# An antibody Fv against a Bacillota DNA-binding protein

A tryptophan near the start of a helix is the landmark of this site, and loops from both antibody chains gather around its broad ring. It belongs to the target, a DNA-binding protein from Bacillota, whose sequence here may represent a single domain.

Target sequence: MFPNIRAEMARNRLTASAMAEKLELNERTLGNKLSGKTEFTWSEVNRIRSIFFPSCSLDYLFEQEKQSTA

Starting Fv, heavy and light variable domains: VH: EVQLVESGGGLVQPGGSLRLSCAASGFTFSVYLMHWVRQAPGKGLEWVASIFSLLRTTSYADSVKGRFTISADTSKNTAYLQMNSLRAEDTAVYYCARDTYDEERKTFEPSMGYWGQGTLVTVSS VL: DIQMTQSPSSLSASVGDRVTITCRASQSIGDDLAWYQQKPGSAPSLLIYSATTLHSGVPSRFSGSRSGTDFTLTISSLQPEDFATYYCQQYDGNDIFTFGQGTKVEIK

A model of the two together, with the target as the first chain:
Amino acid sequence: MFPNIRAEMARNRLTASAMAEKLELNERTLGNKLSGKTEFTWSEVNRIRSIFFPSCSLDYLFEQEKQSTA
Amino acid sequence: EVQLVESGGGLVQPGGSLRLSCAASGFTFSVYLMHWVRQAPGKGLEWVASIFSLLRTTSYADSVKGRFTISADTSKNTAYLQMNSLRAEDTAVYYCARDTYDEERKTFEPSMGYWGQGTLVTVSS
Amino acid sequence: DIQMTQSPSSLSASVGDRVTITCRASQSIGDDLAWYQQKPGSAPSLLIYSATTLHSGVPSRFSGSRSGTDFTLTISSLQPEDFATYYCQQYDGNDIFTFGQGTKVEIK
Repeated sequence: MFPNIRAEMARNRLTASAMAEKLELNERTLGNKLSGKTEFTWSEVNRIRSIFFPSCSLDYLFEQEKQSTA
Repeated sequence: EVQLVESGGGLVQPGGSLRLSCAASGFTFSVYLMHWVRQAPGKGLEWVASIFSLLRTTSYADSVKGRFTISADTSKNTAYLQMNSLRAEDTAVYYCARDTYDEERKTFEPSMGYWGQGTLVTVSS
Repeated sequence: DIQMTQSPSSLSASVGDRVTITCRASQSIGDDLAWYQQKPGSAPSLLIYSATTLHSGVPSRFSGSRSGTDFTLTISSLQPEDFATYYCQQYDGNDIFTFGQGTKVEIK
């Protein structure tokens, strides 16, 4: 759902488990948010950028997959 | 330059509805948290609702939950507050506000650095 | 819910006075506190965010500090333009915002 977060996690060797621990979320909850099943709060969005990807912009990190007609 | 312009206030009877608009310019609308804050005559500030329009995530004060809906149209750089089931205690000036970005630290801050001039809502019989 | 207790509700002061205003959070909020100034007939304006950081363009006579859940706004030497109402505002990390009740600073 969020390809750029996935790419940055891979670049930084950051597992979903490690990420969830730092965010004080269980891994299943974070996985649902990353897949788009549930929504991020603004607090979560801001903390993800600040803690893990401070050099990235929010619109880059949270860009959703392109659709062929959009 | 950042500008926020509220509109849509007016006189309404209890139980009625109004829709407020906040037209924004001078920044990338979708990446900032936008707020509605109200101030009853002679009273202090009360946060009402916020929207992060990039992901359409919202939050509300308990006093308005279930009655008010915040929304945004990113193509128009505009936030909205739909107010239903209005009560006398909703009488206030309603301000639109945007969060602060700290250029030096490159952080989004949960603080309201830019404000509109407000629009008056009067709920009276 | 996090409650903010702001004190005093009002104070009288003279130009040149050192003024302090406090806000107490009912539980820990880290440094997620902001201070605002509001003059009659105008929208509020941001003075300090993250407890201690001056917003761009704010005079250096304003400062903020934190001790645990107690937050202080200090005006080191009050100027004529500083007669206004001041509010603290907390952010609770769950996208909920709360303002203090306000402190009116009046001419003595």

Every structure and outcome here reflects how a structure prediction model sees the interface, and none comes from an experiment. Residues are numbered sequentially along each chain. Antibody residues are marked heavy or light, and unmarked residues belong to the target.

The tryptophan is W42, and its helix continues through S43, V45, N46 and R49. Another helical stretch supplies L58, D59 and F62, while F2, E39, F40, T41 and Q64 lie in loops. Each variant adds one mutation to the best design so far and is compared with it.

## CDR-H3 beside R49

The mutation heavy T107I replaces a small polar residue that only grazes R49. Its neighbours, heavy K106 and heavy F108, make backbone hydrogen bonds with R49 and N46, respectively.

The variant ranks lower and is set aside. It has no reliably placed complex, so its contacts cannot be read. One possibility is that the larger, nonpolar isoleucine disturbs the loop shape that lines up those hydrogen bonds.

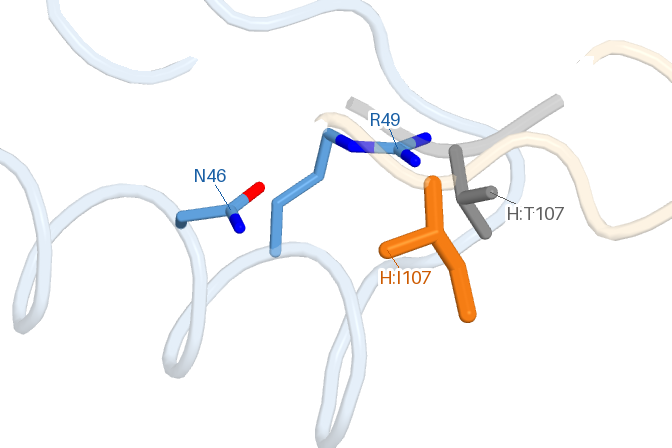
Heavy T107I near N46 and R49, with the old side chain in gray, the new one in orange and target residues in blue. The close-ups each come from a single predicted structure, whose polar contacts are dashed; the description keeps to bonds found in a majority of the models.

## CDR-L3 at the start of the W42 helix

Light D95 rests against W42 and hydrogen-bonds to the backbone of W42 and S43. The mutation light D95N keeps nearly the same shape but turns the charged carboxylate into a neutral amide.

Predicted affinity falls sharply, and the model no longer settles on a binding arrangement. The first turn of a helix has backbone NH groups without partners inside the helix, and a negative side chain suits them well. Asparagine probably serves them much less effectively.

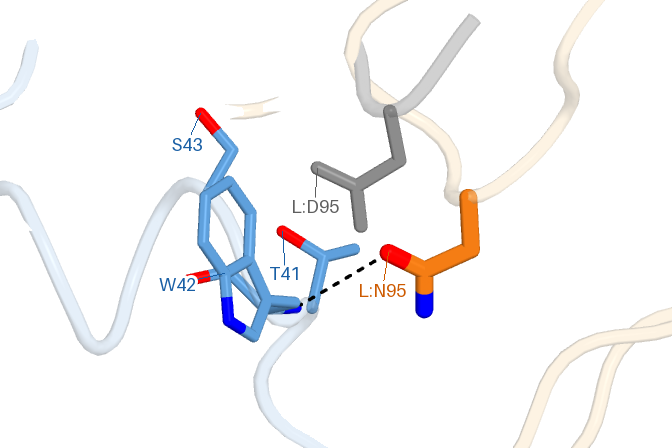
Light D95N beside target residues T41, W42 and S43.

In light D95L, the same backbone-bonding aspartate gives way to a hydrocarbon side chain of similar size and branching.

This mutation is predicted to be severely damaging, and the Fv's position on the target becomes uncertain. Leucine could in principle lie against a tryptophan, but its side chain cannot form hydrogen bonds. Nonpolar contact alone seems a poor substitute here.

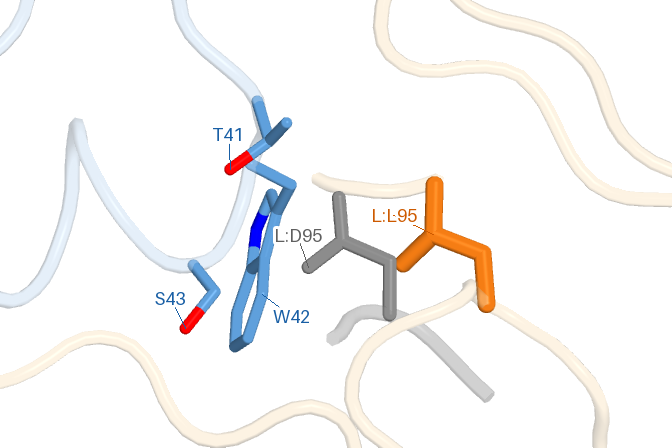
Light D95L with T41, W42 and S43 of the target.

Light D95E retains the carboxylate that meets the W42 and S43 backbone, but sets it one carbon farther out.

Predicted binding is much weaker, with no dependable structure for the complex. Charge alone therefore appears insufficient. Hydrogen bonds are sensitive to distance and angle, and glutamate may overshoot the spot that aspartate reaches.

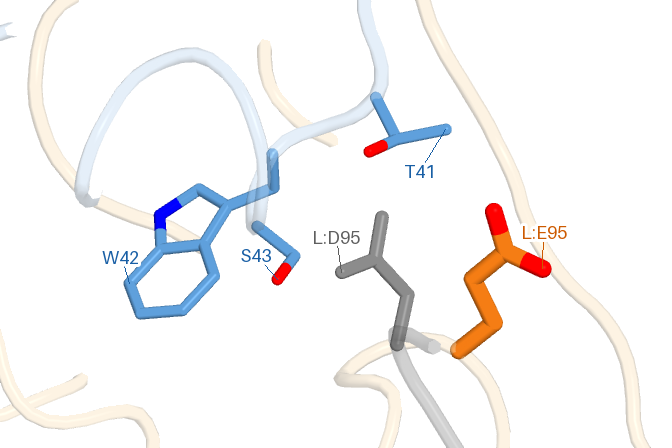
Close-up of light D95E at T41, W42 and S43.

With light D95Q, the residue facing W42 and S43 becomes both longer and neutral, though still polar.

The variant ranks far lower and also lacks a convincing placement. Together, these substitutions suggest that the position needs both negative charge and short reach. Light D95 stays, and the starting Fv remains the best design so far.

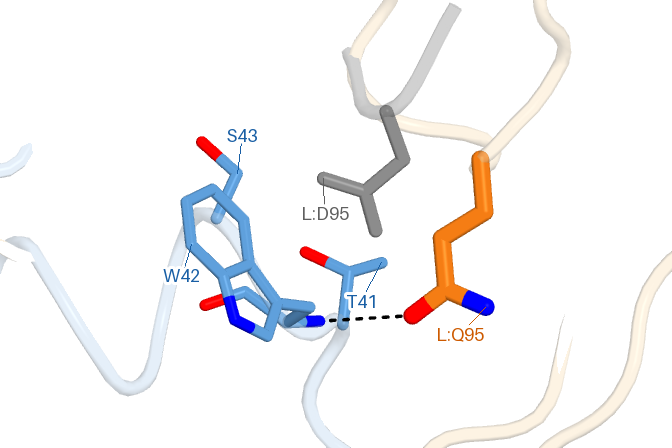
Light D95Q shown against target T41, W42 and S43.

## CDR-H2 around F40 and W42

Heavy T57 makes only glancing contact with E39, F40, T41 and W42. Heavy T57V swaps its hydroxyl for a methyl group, leaving the shape almost unchanged.

The mutation is predicted to be tolerated, with no clear gain, and is not carried forward. Valine settles against F40 and T41, and light D95 picks up a further hydrogen bond to S43. Burying the threonine's replacement may be worth about as much as the polarity it gives up. Added contacts do not guarantee a better ranking.

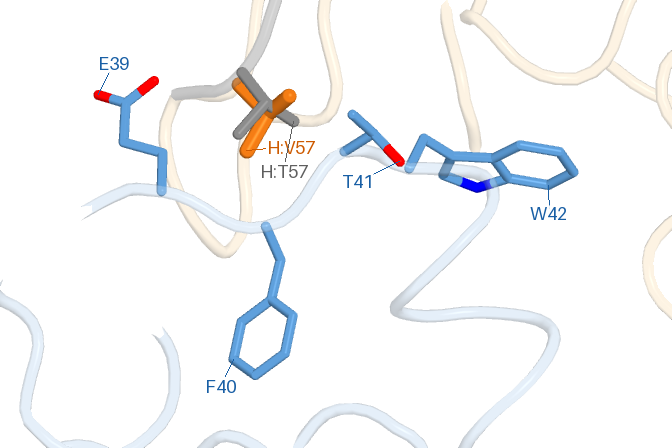
Heavy T57V alongside E39, F40, T41 and W42.

Heavy F52 lies against W42, V45 and L58, spanning a hydrophobic patch formed by both helical stretches. Heavy F52H puts a smaller, more polar ring in its place.

Predicted affinity drops steeply, and the model cannot place the Fv with any certainty. Histidine is still flat and aromatic, but its ring nitrogens favor hydrogen-bond partners, which this greasy patch is unlikely to supply.

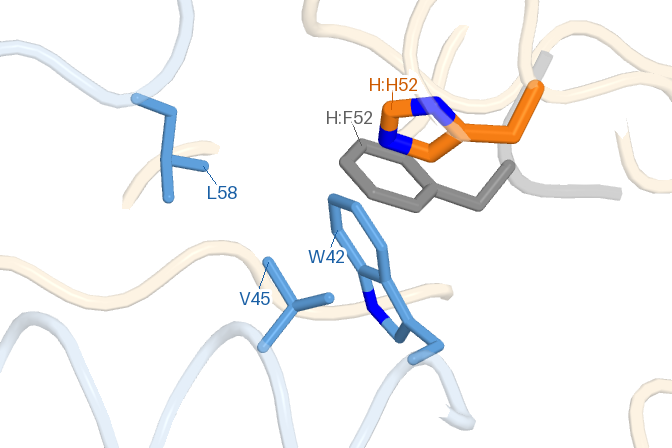
Heavy F52H among target residues W42, V45 and L58.

Heavy F52I offers W42, V45 and L58 a branched aliphatic side chain in place of the phenyl ring.

Binding is predicted to be far weaker, and no trustworthy arrangement emerges, so heavy F52 is retained. Hydrophobicity is apparently not enough. Isoleucine is shorter and lacks a flat face, so it probably cannot span the patch as phenylalanine does.

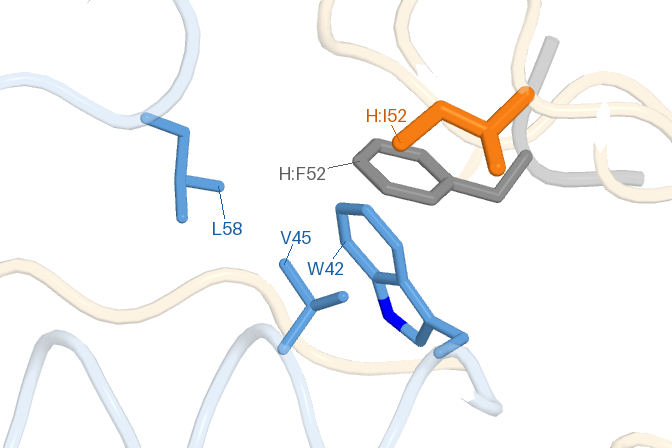
Heavy F52I with W42, V45 and L58 drawn nearby.

## CDR-L3 along T41, W42 and S43

Light Y91 leans on W42 and forms a hydrogen bond with S43. Light Y91L removes both the aromatic ring and the hydroxyl.

The mutation is predicted to be advantageous, and this variant becomes the best design so far. Leucine keeps the contact with W42. S43 loses its hydrogen bonds with light Y91 and the backbone of light G93, but gains one with light D95. That new bond also appears with heavy T57V, which brings no gain, so it is unlikely to be the whole explanation. The smaller side chain may let the loop fit more comfortably around W42.

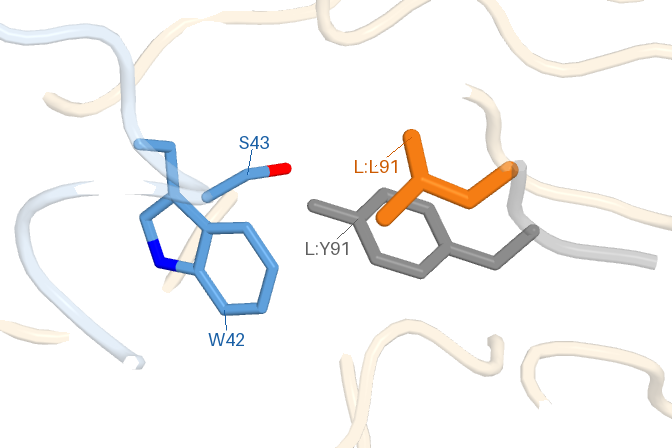
Light Y91L next to W42 and S43.

In the design that now carries light L91, light G93 just brushes T41. Light G93Y introduces a large aromatic side chain where there was none.

This variant ranks lower and is dropped. The tyrosine finds no lasting contact with the target. Glycine allows backbone angles that other residues adopt reluctantly, so the substitution may strain the loop while offering nothing in return.

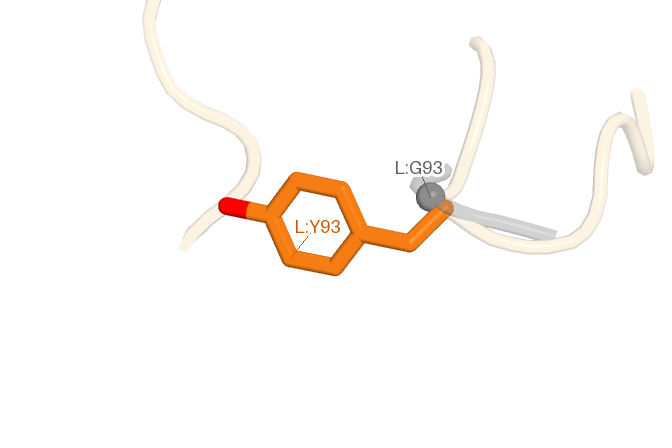
Close-up of light G93Y, with no target residue near enough to be drawn.

Light D95N is now tested alongside light L91. In this setting the aspartate rests against both T41 and W42, and it has the added hydrogen bond to S43 as well as those to the backbone of W42 and S43.

The mutation is again predicted to be highly damaging, leaving the complex poorly defined, and the aspartate is kept. The apparent need for a carboxylate holds whether light position 91 carries tyrosine or leucine.

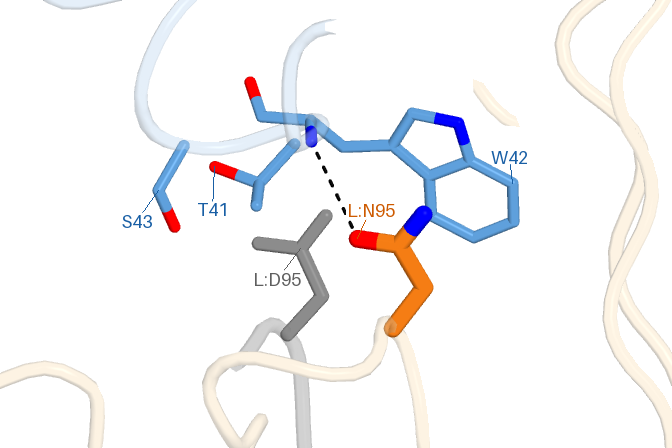
Light D95N in the light L91 design, with T41, W42 and S43.

## CDR-H2 across V45, L58 and F62

Heavy F52Y adds a hydroxyl to the tip of the ring that contacts W42, V45 and L58.

Predicted binding is much weaker, and the mutation is rejected. Tyrosine still meets W42 but loses V45 and L58. Heavy L54 also loses L58, and heavy F108 loses its backbone hydrogen bond to N46, although heavy L55 gains contact with F2. The hydroxyl probably has neither room nor a partner, and shifts the surrounding interface. As with histidine and isoleucine, the result points to a close fit for phenylalanine.

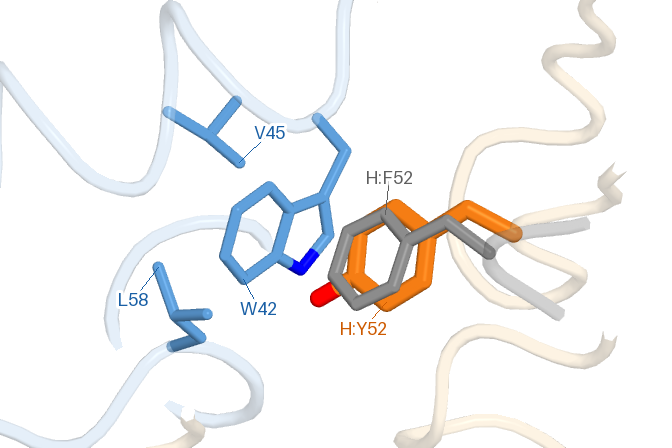
Heavy F52Y facing W42, V45 and L58.

In the best design so far, heavy L55 sits against F62. Heavy L55I keeps the size and hydrophobicity but moves the branch closer to the backbone.

Predicted affinity rises, and the mutation joins light Y91L in the best design so far. Isoleucine makes light contact with F2, F40, V45, F62 and Q64, while heavy T57 gains a hydrogen bond to the F40 backbone. The benefit may come from how the new shape seats the loop, since the side chain's own contacts are loose.

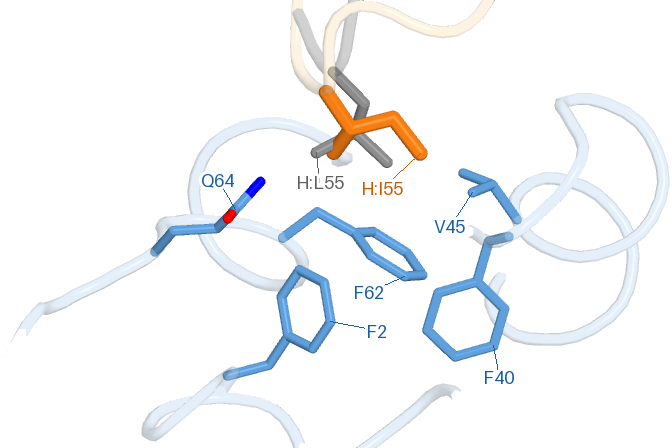
Heavy L55I surrounded by F2, F40, V45, F62 and Q64.

Heavy I55G removes that side chain altogether, along with its loose contacts with F2, F40, V45, F62 and Q64.

The variant ranks much lower, with no well-defined binding mode, so isoleucine stays. Even a loosely fitting side chain can cover a hydrophobic surface and steady a loop. Glycine probably fails on both counts, whereas leucine and isoleucine each supply nonpolar bulk.

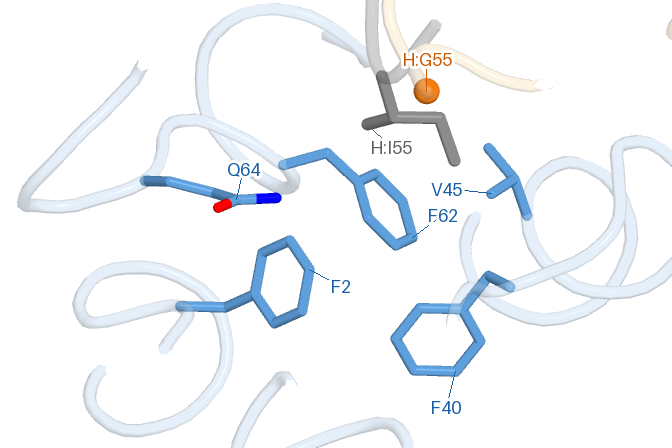
Heavy I55G with target residues F2, F40, V45, F62 and Q64.

## CDR-H3 near W42

Heavy D99 lies at the margin of W42, scarcely in contact. Heavy D99N neutralizes it with little change in size.

Predicted binding is stronger, and the mutation is added to the best design so far. Asparagine grazes W42 just as aspartate does, so the contacts do not explain the gain. A neutral amide may be easier to shield from water than a charge with no evident target partner. The same substitution has the opposite outcome at light D95, where the carboxylate has backbone groups to bond with.

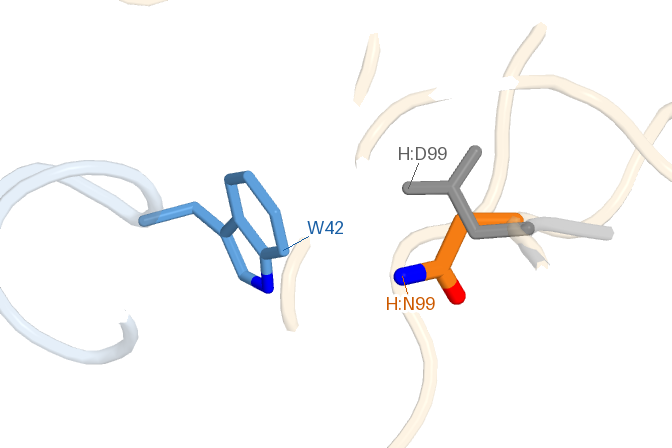
Heavy D99N near the target's W42.

## The light-chain rim

Light G30, in CDR-L1, has no persistent contact with the target. Light G30R gives it a long, positively charged side chain.

The ranking is essentially unchanged, and the mutation is not adopted. Arginine forms a salt bridge with E24, but it also lies against R47, bringing two positive charges close together. The attraction and repulsion may roughly cancel.

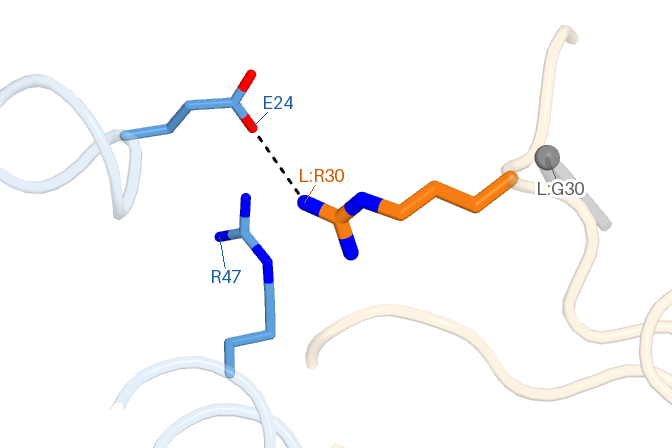
Light G30R with target residues E24 and R47.

Light D92, in CDR-L3, makes only slight contact with S43. Light D92L trades its charge for a hydrophobic side chain.

Predicted affinity falls, and the aspartate is retained. Leucine makes no consistent target contact. Heavy I55 gains contact with F40 and heavy T57 with T41, but light L91 loses W42 and light D95 loses T41. The aspartate may help hold CDR-L3 in shape, so that replacing it shifts the fit away from the light chain.

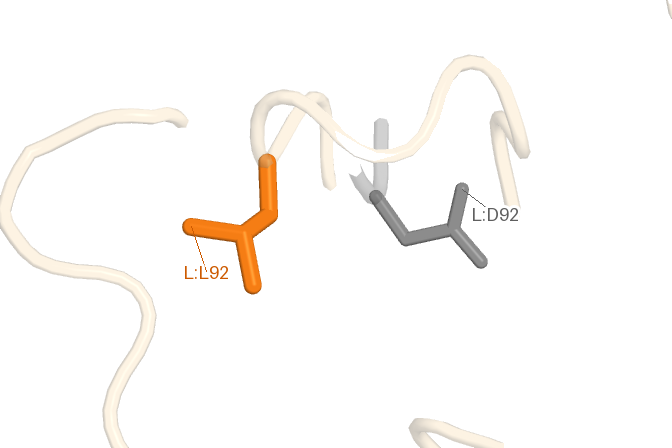
Close-up of light D92L, with no target residue within drawing range.

## What this target wants from a binder

The best design overall carries light Y91L, heavy L55I and heavy D99N. It ranks far higher than the starting Fv, and its interface is predicted with confidence.

Final Fv: VH: EVQLVESGGGLVQPGGSLRLSCAASGFTFSVYLMHWVRQAPGKGLEWVASIFSLIRTTSYADSVKGRFTISADTSKNTAYLQMNSLRAEDTAVYYCARNTYDEERKTFEPSMGYWGQGTLVTVSS VL: DIQMTQSPSSLSASVGDRVTITCRASQSIGDDLAWYQQKPGSAPSLLIYSATTLHSGVPSRFSGSRSGTDFTLTISSLQPEDFATYYCQQLDGNDIFTFGQGTKVEIK

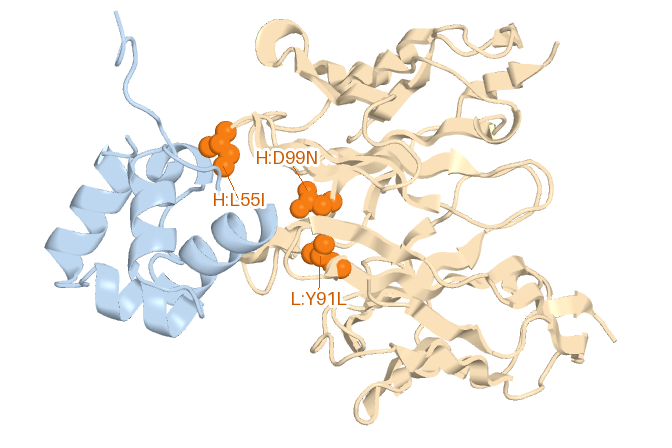
The whole final complex, with the target in pale blue, the binder in pale orange and side chains that differ from the start as orange spheres.

The predictions favor a largely nonpolar enclosure for W42, formed by heavy L33, heavy F52, heavy P110 and light L91. Heavy position 52 calls for phenylalanine, while light position 91 does better with leucine than tyrosine. Nearby, heavy position 99 prefers neutral asparagine to aspartate.

At the start of the W42 helix, they favor a short, negatively charged side chain at light position 95, with aspartate the only residue tested that serves. Toward F62, heavy position 55 needs hydrophobic bulk, preferably isoleucine. Heavy V31 and heavy L54 cover L58 and D59, and heavy K106 and heavy F108 make backbone hydrogen bonds with R49 and N46, though none of these is tested by mutation.

The predictions argue against neutralizing or lengthening light D95, altering the heavy F52 ring, or stripping the side chain from heavy position 55. They also disfavor the bulkier or greasier residues tried at heavy T107, light D92 and light G93, where the original small or polar side chains are best left in place.